The surface covered by the nanobody lies along a helical stretch of the target and the strand beside it, where exposed hydrophobic side chains sit among acidic and basic ones. The target is a response regulator from Chitinophagaceae, possibly a single domain of the full protein. All structures and binding outcomes described here come from computational prediction, and none has been measured.

Target sequence: MYKLLPLAFNIINAIKMKILIIDDEEDYCMLIKDFYSSRNCETQMAHTLKDGLPLLEIFSPEILFLDNNLPDGSGWTFVDTILNKNPGLRIHLVSAYKPETKNISSLDKVKVWEKPISLKNLAEIIQV

Starting nanobody sequence: EVQLVESGGGLVQAGGSLRLFCAASGFTLSDYLVAWLRQAPGKRREWVALISSSGRIAYADSVKDRFTISRDNAKNTVSLQMNSLKPEDTAIYFCARYEANYKALWGQGTQVTVSS

The two are predicted to dock like this:
């Protein structure tokens, strides 16, 4: 396991990890946002695809939590397009029910979760 | 013709305030996510504030509590009230309209200069 250099440690502390949540359940988004705000993360949320997908460019997150069942469509149908335009983005697909993944050709490049994601797993997602 | 025009930039002393305006023509601004971004000399363009089509507002951490974005649907404008300005806020400020398909329409920008 590599140790962080003193300069790299200072850079990590000065630059917040950016996390985007696209999910229509506002209370769940706020829970995740509150969890990460205590951990030096900058977190943004959107509750529709129309509002959320532009944030990939504007906010340029390092981590995306993407729900499937959104008011304006199925979020997971955009996974391949999102990865193509954002190849370094770490995507966490979330669902309240057993996930349907047949139409996701990039499934090996993402993580899939059933809601709720445990706080232990949320902490592990942002570990270096 | 579809366009965005920024205005309200200028020179201001540190601690001062400015209000920027973004006027849209050829489309209804409230149908889109609109963002303010800025680019300082020698730096990458960074986001500042946004207002979504549903009216949800967000700010970059660096400007939170100092800047306020608002939308005037009657005038088809978005504005950015900038308070407690710092020299680090010196940049060209751009207004941009975004669509879900990653297409963006940009204005030409307005210069904000904050003197120490």
């Amino acid at each position: 396991m590599y140790k962080l250099l003193p300069l790299a440690f200072n850079i990590i502390n000065a630059i917040k990890m950016k996390i985007l949540i696209i999910d229509d359940e506002e209370d769940y988004c706020m829970l995740i946002k509150d969890f990460y705000s205590s951990r030096n993360c900058e977190t943004q949320m959107a509750h529709t695809l129309k509002d959320g997908l532009p944030l990939l460019e504007i906010f340029s997150p390092e981590i995306l939590f993407l729900d499937n069942n959104l008011p304006d469509g199925s979020g997971w149908t955009f996974v391949d397009t999102i990865l193509n335009k954002n190849p370094g983005l770490r995507i966490h697909l979330v669902s309240a029910y057993k996930p349907e993944t047949k139409n996701i050709s990039s499934l090996d490049k993402v993580k899939v979760w059933e809601k709720p994601i445990s706080l232990k797993n949320l902490a592990e997602i942002i570990q270096v | 013709e579809v366009q965005l025009v920024e205005s309200g930039g200028g020179l201001v002393q540190a601690g001062g305030s400015l209000r920027l305006f973004c006027a849209a023509s050829g489309f209804t601004l409230s149908d889109y996510l609109v963002a303010w971004l800025r680019q300082a000399p020698g730096k990458r363009r960074e986001w500042v504030a946004l207002i979504s089509s549903s009216g949800r507002i967000a700010y970059a951490d660096s400007v939170k509590d100092r800047f306020t974005i608002s939308r005037d649907n009657a005038k088809n404008t978005v504005s950015l009230q900038m308070n407690s300005l710092k020299p680090e806020d010196t940049a060209i400020y751009f207004c941009a309209r975004y669509e879900a398909n990653y297409k963006a329409l940009w204005g030409q920008g307005t210069q904000v200069t904050v003197s120490s």

Residues are numbered sequentially along each chain, without an antibody numbering scheme. In the starting model, binder S52, S53 and S54 of CDR2 hydrogen-bond to target D51, while binder W47, L50 and Y98 lie against a nonpolar patch formed by target P54, L55, I58 and F59. Each step makes one substitution in the current lead, initially the starting nanobody, and is judged against that lead.

## Step 1: L50M

With L50M in CDR2, predicted binding is reduced. The original leucine rests against target L55, and methionine does the same. Since the partner is unchanged, the contacts do not explain the loss, although a compact, branched side chain may fit here better than a longer, more flexible one. Leucine is retained.

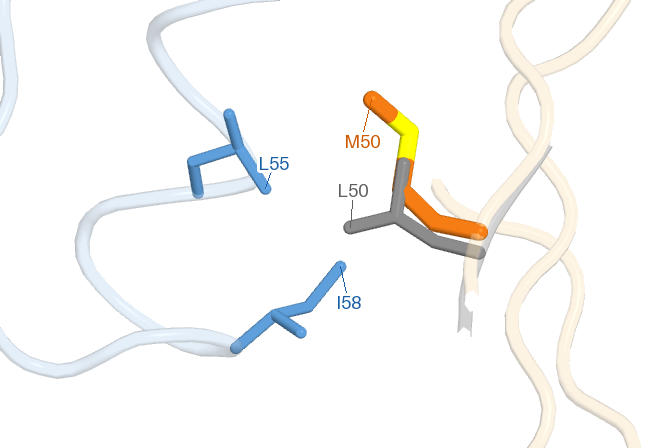
The L50M substitution beside target L55 and I58, with the old side chain in gray, the new one in orange and target residues in blue. Only one of the repeated predictions is pictured each time, with dashes for its possible hydrogen bonds; the text counts only contacts that most of the models share.

## Step 2: Y102A

The CDR3 substitution Y102A is predicted to be beneficial. Tyrosine lies against target L56 and K85, whereas alanine only grazes target L53, P54 and E57. The improvement thus comes with less contact at this position, which suggests that the ring costs more than it contributes, perhaps by hindering the way CDR3 settles on the helix. The variant becomes the current lead.

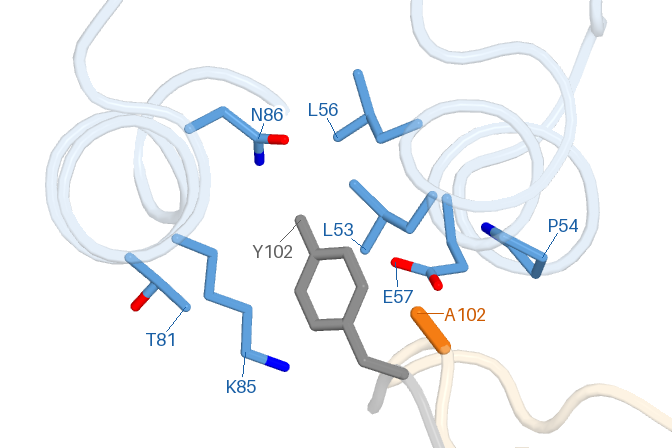
Binder Y102A shown with target L53, P54, L56, E57 and K85.

## Step 3: L50D

Placing aspartate at binder position 50, L50D, is predicted to be severely damaging. In the current lead, the leucine sits at the edge of contact with target L55 and I58; with aspartate, the calculation finds no reliable arrangement of the complex. A plausible cause is the cost of removing a carboxylate from water next to hydrophobic residues that cannot compensate its charge. The lead is unchanged.

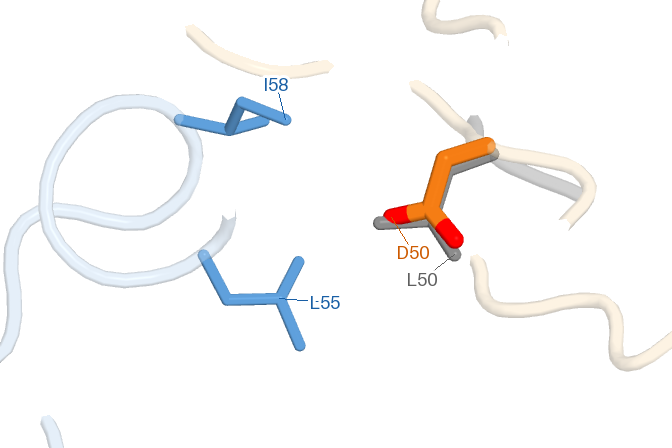
Position 50 of the binder in L50D, with target L55 and I58.

## Step 4: S53N

S53N, in CDR2, is disfavored by the calculation. Serine hydrogen-bonds to target D51, while asparagine gives up that bond and leans on target K50 instead. Binder R56 also loses its packing against target H47. The short hydroxyl side chain appears well placed to donate to the carboxylate, and the longer amide probably cannot adopt the same geometry. Serine stays for this step.

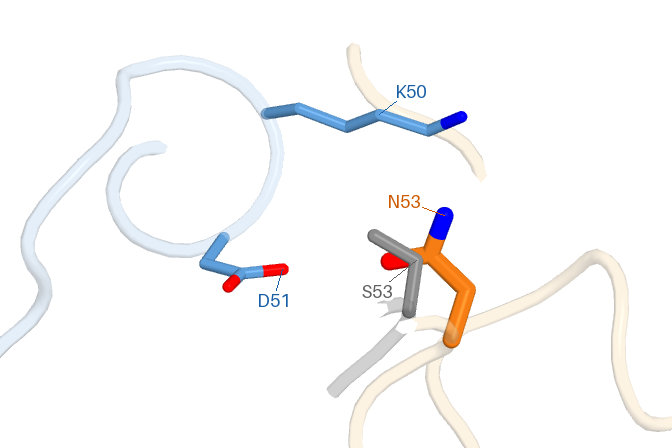
The S53N substitution next to target K50 and D51.

## Step 5: L33R

Predicted binding is much weaker with L33R in CDR1. The leucine packs against target D51, but the arginine variant yields no dependable model of the complex. Although arginine might be expected to pair with that aspartate, it is long, needs polar partners and would lie near target K50. The site probably suits a compact nonpolar residue, and the substitution is discarded.

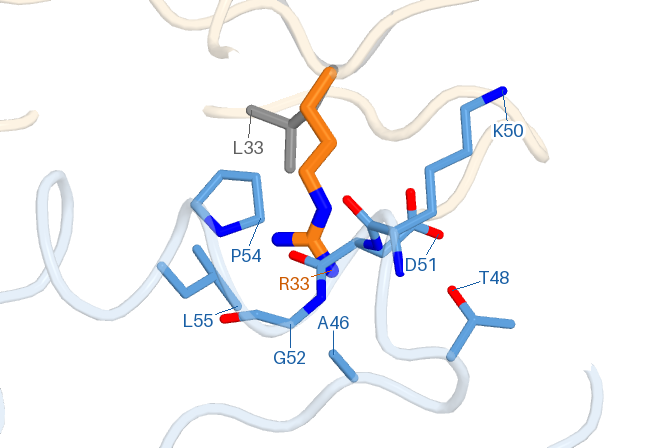
The L33R variant laid onto the earlier design's pose, near target K50, D51, P54 and L55.

## Step 6: L33H

At the same CDR1 position, L33H is predicted to be strongly deleterious. Leucine's contact with target D51 again gives way to a complex that cannot be placed with confidence. Histidine is shorter than arginine and usually uncharged, so positive charge alone is unlikely to account for both results. Each introduces a bulky polar group where an aliphatic one seems to fit, and L33 is kept.

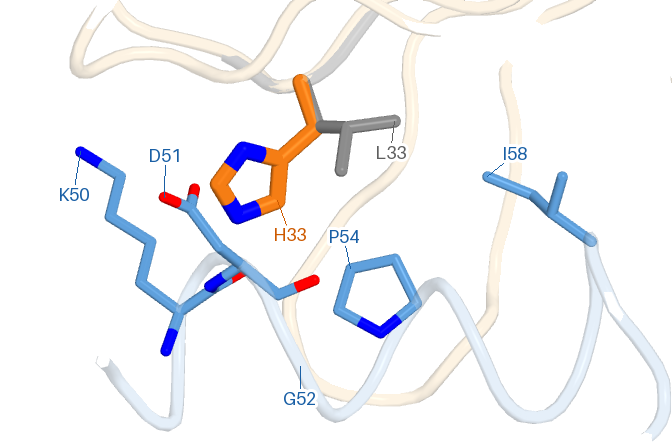
The L33H variant superposed on the earlier design's pose, with target K50, D51, P54 and I58.

## Step 7: S53T

Predicted binding is improved by S53T. Like serine, threonine hydrogen-bonds to target D51, but it adds a backbone hydrogen bond to that residue and packs against both target K50 and D51. Elsewhere, binder S54 loses its hydrogen bond to target D51, and binder R56 loses its bond and packing with target H47.

The likely advantage is that threonine preserves the hydroxyl at the same distance from the backbone while its methyl group fills adjacent space. This apparently outweighs the losses, and T53 joins A102 in the current lead.

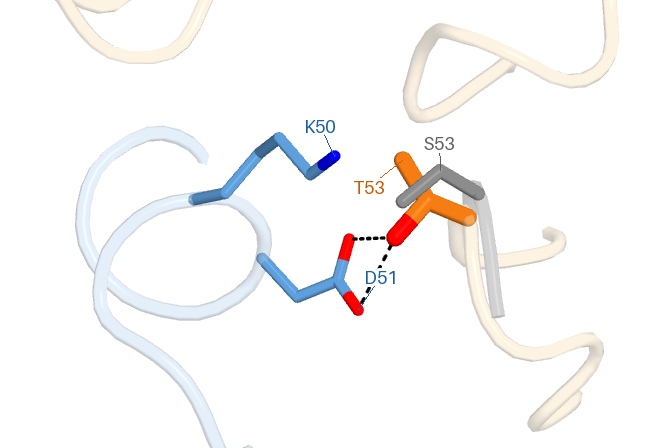
Binder S53T alongside target K50 and D51.

## Step 8: A58S

The CDR2 substitution A58S is predicted to be neutral. Alanine makes only marginal contact with Q44 on the target strand, and serine forms a hydrogen bond to it. Such a bond may do little more than replace those that both groups would otherwise make with water. With no clear gain, the lead keeps alanine.

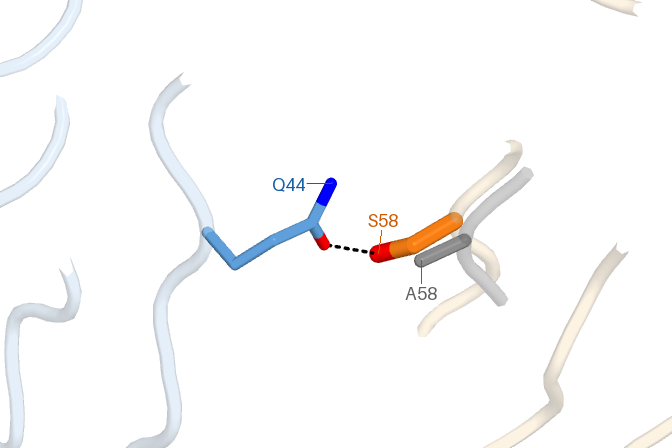
The A58S substitution facing target Q44.

## Step 9: A58H

A58H is strongly disfavored by the calculation. In place of alanine's slight touch, histidine hydrogen-bonds to target Q44 and packs against target Q44 and M45. Binder L50 gains packing on target L55, and binder R56 gains a salt bridge with target E26 while losing its contact with target M45.

These mostly favorable-looking changes do not explain so large a decline. One possibility is that the ring can be accommodated only by shifting CDR2 against the strand. The variant is set aside.

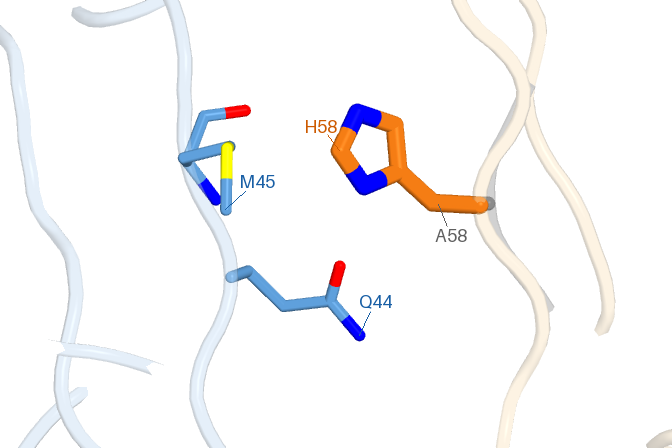
Binder A58H with target Q44 and M45.

## Step 10: T53Q

With T53Q, predicted binding is sharply reduced. Threonine provides hydrogen bonds to target D51 and packing against target K50 and D51, whereas the glutamine variant has no credible docked structure. Together with the asparagine result, this suggests that hydrogen-bonding capacity is insufficient and that binder position 53 needs a hydroxyl held close to the backbone. T53 remains.

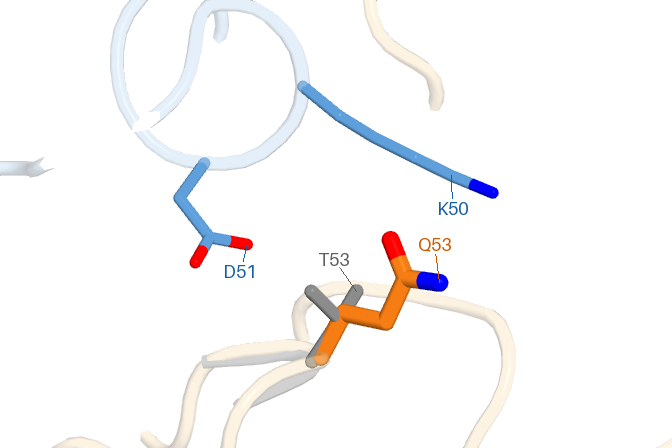
The T53Q substitution in the vicinity of target K50 and D51.

## Step 11: Y98F

Removing a hydroxyl from CDR3 through Y98F is predicted to be highly damaging. Both rings pack against target P54 and I58, and the one contact lost is between binder A100 and target K50. That difference hardly accounts for the size of the effect. The tyrosine hydroxyl may help to organize the loop or suit the polar margin of the patch, but neither role is established. Tyrosine is retained.

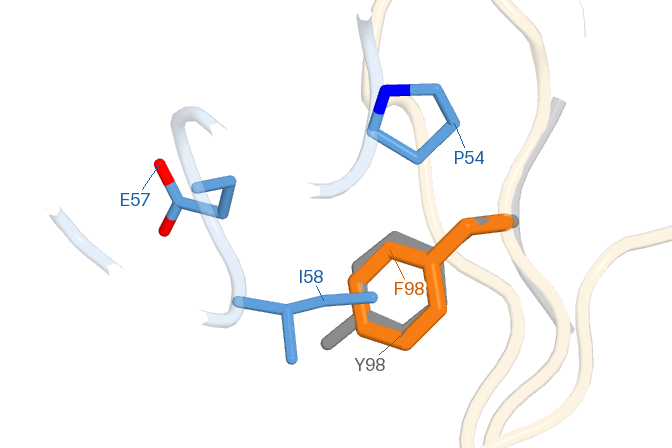
Binder Y98F shown against target P54, E57 and I58.

## Step 12: A35N

Predicted binding falls steeply with A35N in CDR1. Alanine only just reaches target I58, and asparagine leaves the complex without a trustworthy pose. A residue with little direct contact can still be constrained: here, a larger polar group may crowd its binder neighbors or be stranded beside the hydrophobic patch. The lead keeps A35.

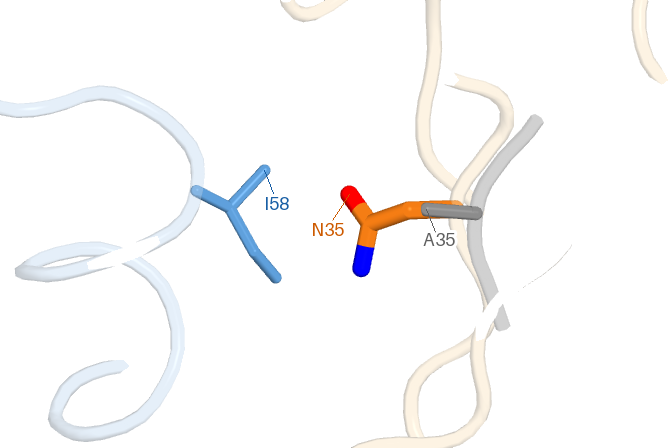
The A35N substitution near target I58.

## Step 13: A100N

A100N, in CDR3, is predicted to be deleterious. Alanine and asparagine both rest against target K50, and the amide gains no hydrogen bond. The contacts give no clear reason for the decline, though extra bulk without a new partner may be unfavorable. The substitution is not carried forward.

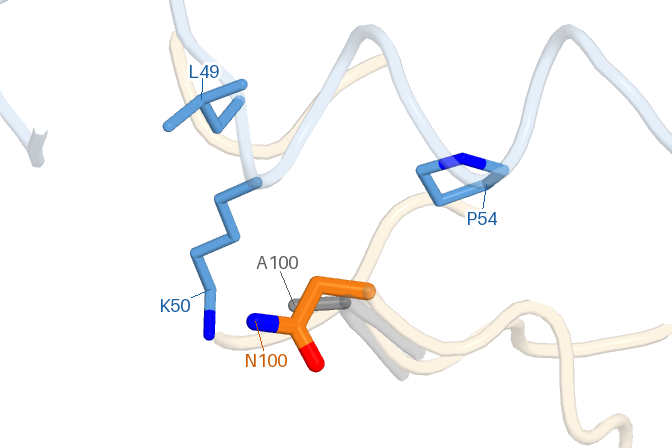
Binder A100N beside target L49, K50 and P54.

## Step 14: A100S

Predicted binding is essentially unchanged by A100S. Serine maintains the packing that alanine makes against target K50. Its acceptance suggests that size matters more than polarity at this position, but it offers no advantage and alanine stays.

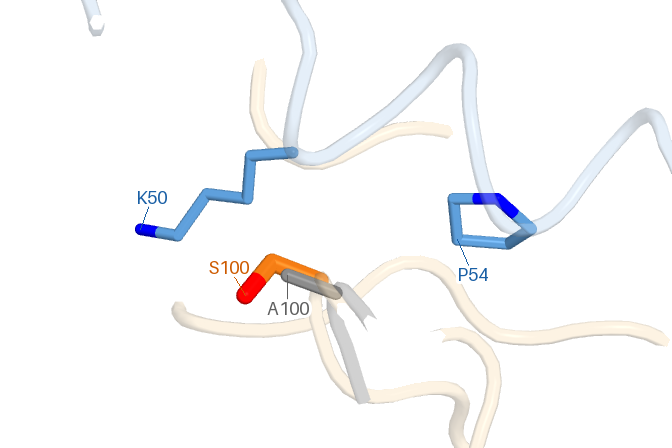
The A100S substitution with target K50 and P54.

## Step 15: A100V

For A100V, predicted binding is weaker. Valine keeps alanine's contact with target K50 and also reaches target L53, while binder T53 loses its packing against target D51. The branched side chain may therefore gain a peripheral contact at the expense of a central one. All three replacements are consistent with a preference for a very small residue, and A100 is kept.

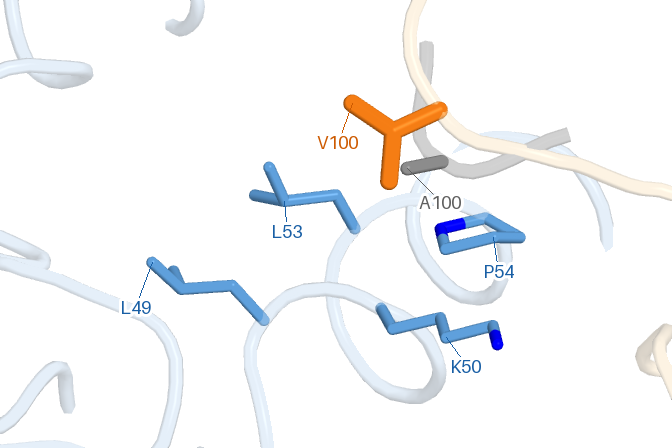
Binder A100V among target L49, K50, L53 and P54.

## Step 16: L50P

The calculation heavily disfavors L50P. Proline packs against target L55, which leucine only brushes in the current lead, and binder L33 gains contacts with target P54 and L55. However, binder W47 loses its packing on target Q44, and the salt bridge between binder D61 and target K16 disappears.

Proline lacks a backbone NH and restricts the chain, so it may distort the strand leading into CDR2. Leucine, which none of the three replacements matches, stays in the lead.

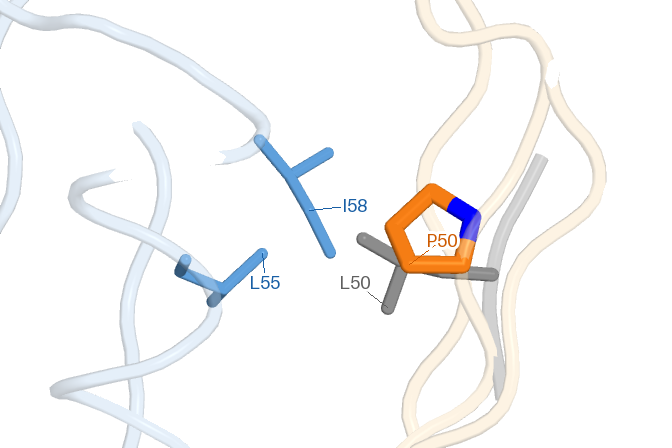
The L50P substitution opposite target L55 and I58.

## Step 17: A58E

A58E reduces predicted binding. Where alanine scarcely meets target Q44, glutamate packs against it and forms a salt bridge with target K33. The new ion pair may not repay the cost of desolvating and ordering a long side chain. As with histidine, a larger residue at binder position 58 adds contacts yet fares worse, and alanine is retained.

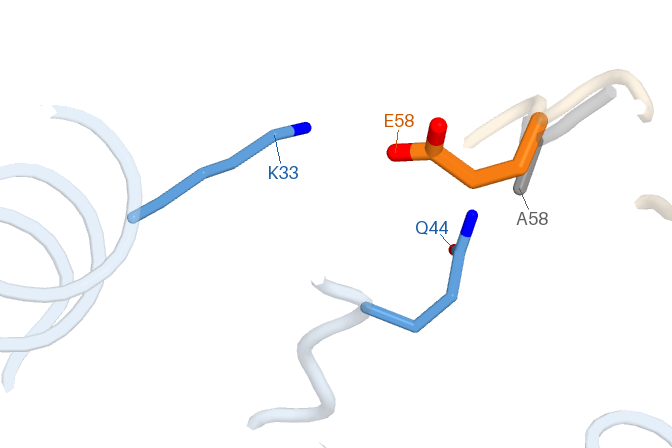
Binder A58E with target K33 and Q44.

## Step 18: S52Q

Predicted binding is much stronger with S52Q in CDR2. Serine in the current lead simply packs against target D51. Glutamine preserves that contact, extends to target A46 and hydrogen-bonds to the backbone of target M45. Binder L33 and L50 both gain packing on target L55, and binder S54 gains a backbone hydrogen bond to target D51. The contacts of binder W47 with target Q44 and binder A100 with target K50 are lost.

Glutamine appears long enough to reach a backbone group on the strand, a relatively fixed partner, and this may seat the neighboring residues more closely on the helix. The variant becomes the current lead.

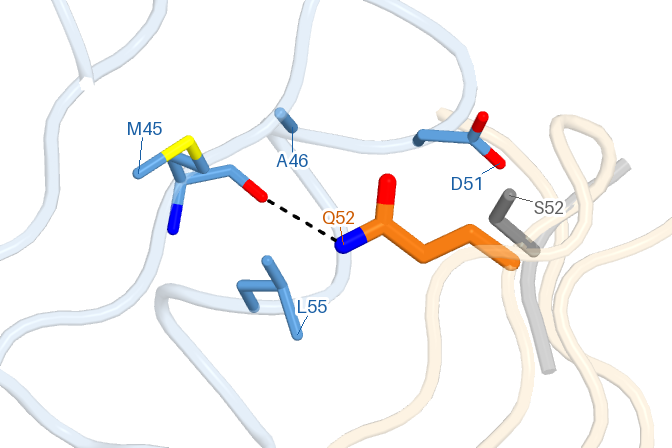
The S52Q substitution with target M45, A46, D51 and L55.

## Sequence preferences at the interface

The best design overall carries S52Q, S53T and Y102A. Its predicted binding is far stronger than that of the starting nanobody, and its interface is modelled with confidence.

Final nanobody sequence: EVQLVESGGGLVQAGGSLRLFCAASGFTLSDYLVAWLRQAPGKRREWVALIQTSGRIAYADSVKDRFTISRDNAKNTVSLQMNSLKPEDTAIYFCARYEANAKALWGQGTQVTVSS

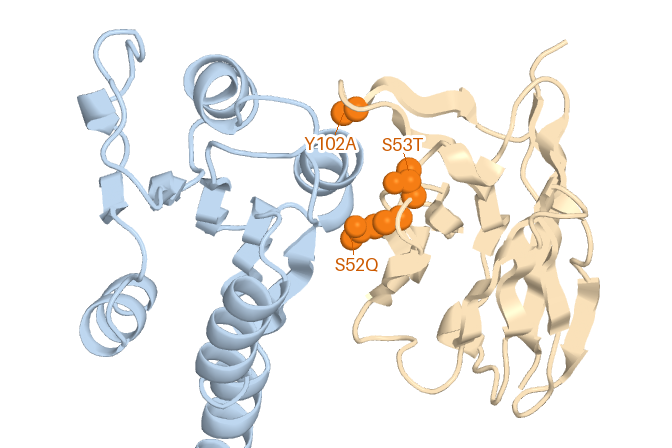
The whole final complex, with the target in pale blue, the binder in pale orange and the side chains that differ from the start as orange spheres.

The predictions favor a binder that surrounds target D51 with hydrogen-bond donors and covers the adjacent hydrophobic patch. In CDR2, this means glutamine at position 52 to reach the backbone of target M45, and a short hydroxyl side chain, preferably threonine, at 53, supported by the backbone of binder S54. The patch is best served, among the residues tried, by leucines at binder positions 33 and 50 against target L55 and tyrosine at 98 against target P54 and I58. Binder W47 covers target I58 and F59, binder D31 bonds to target K50, and binder R56 and D61 pair with target E26 and K16, although these positions are untested.

Around this core, the calculations favor small residues: alanine at binder positions 35 and 102, and alanine or serine at 58 and 100. They disfavor bulky polar groups at 33, asparagine at 35, methionine, aspartate or proline at 50, amides at 53 and loss of the hydroxyl at 98. Larger side chains at 58 and 100 are also best avoided, since even those that add contacts weaken predicted binding.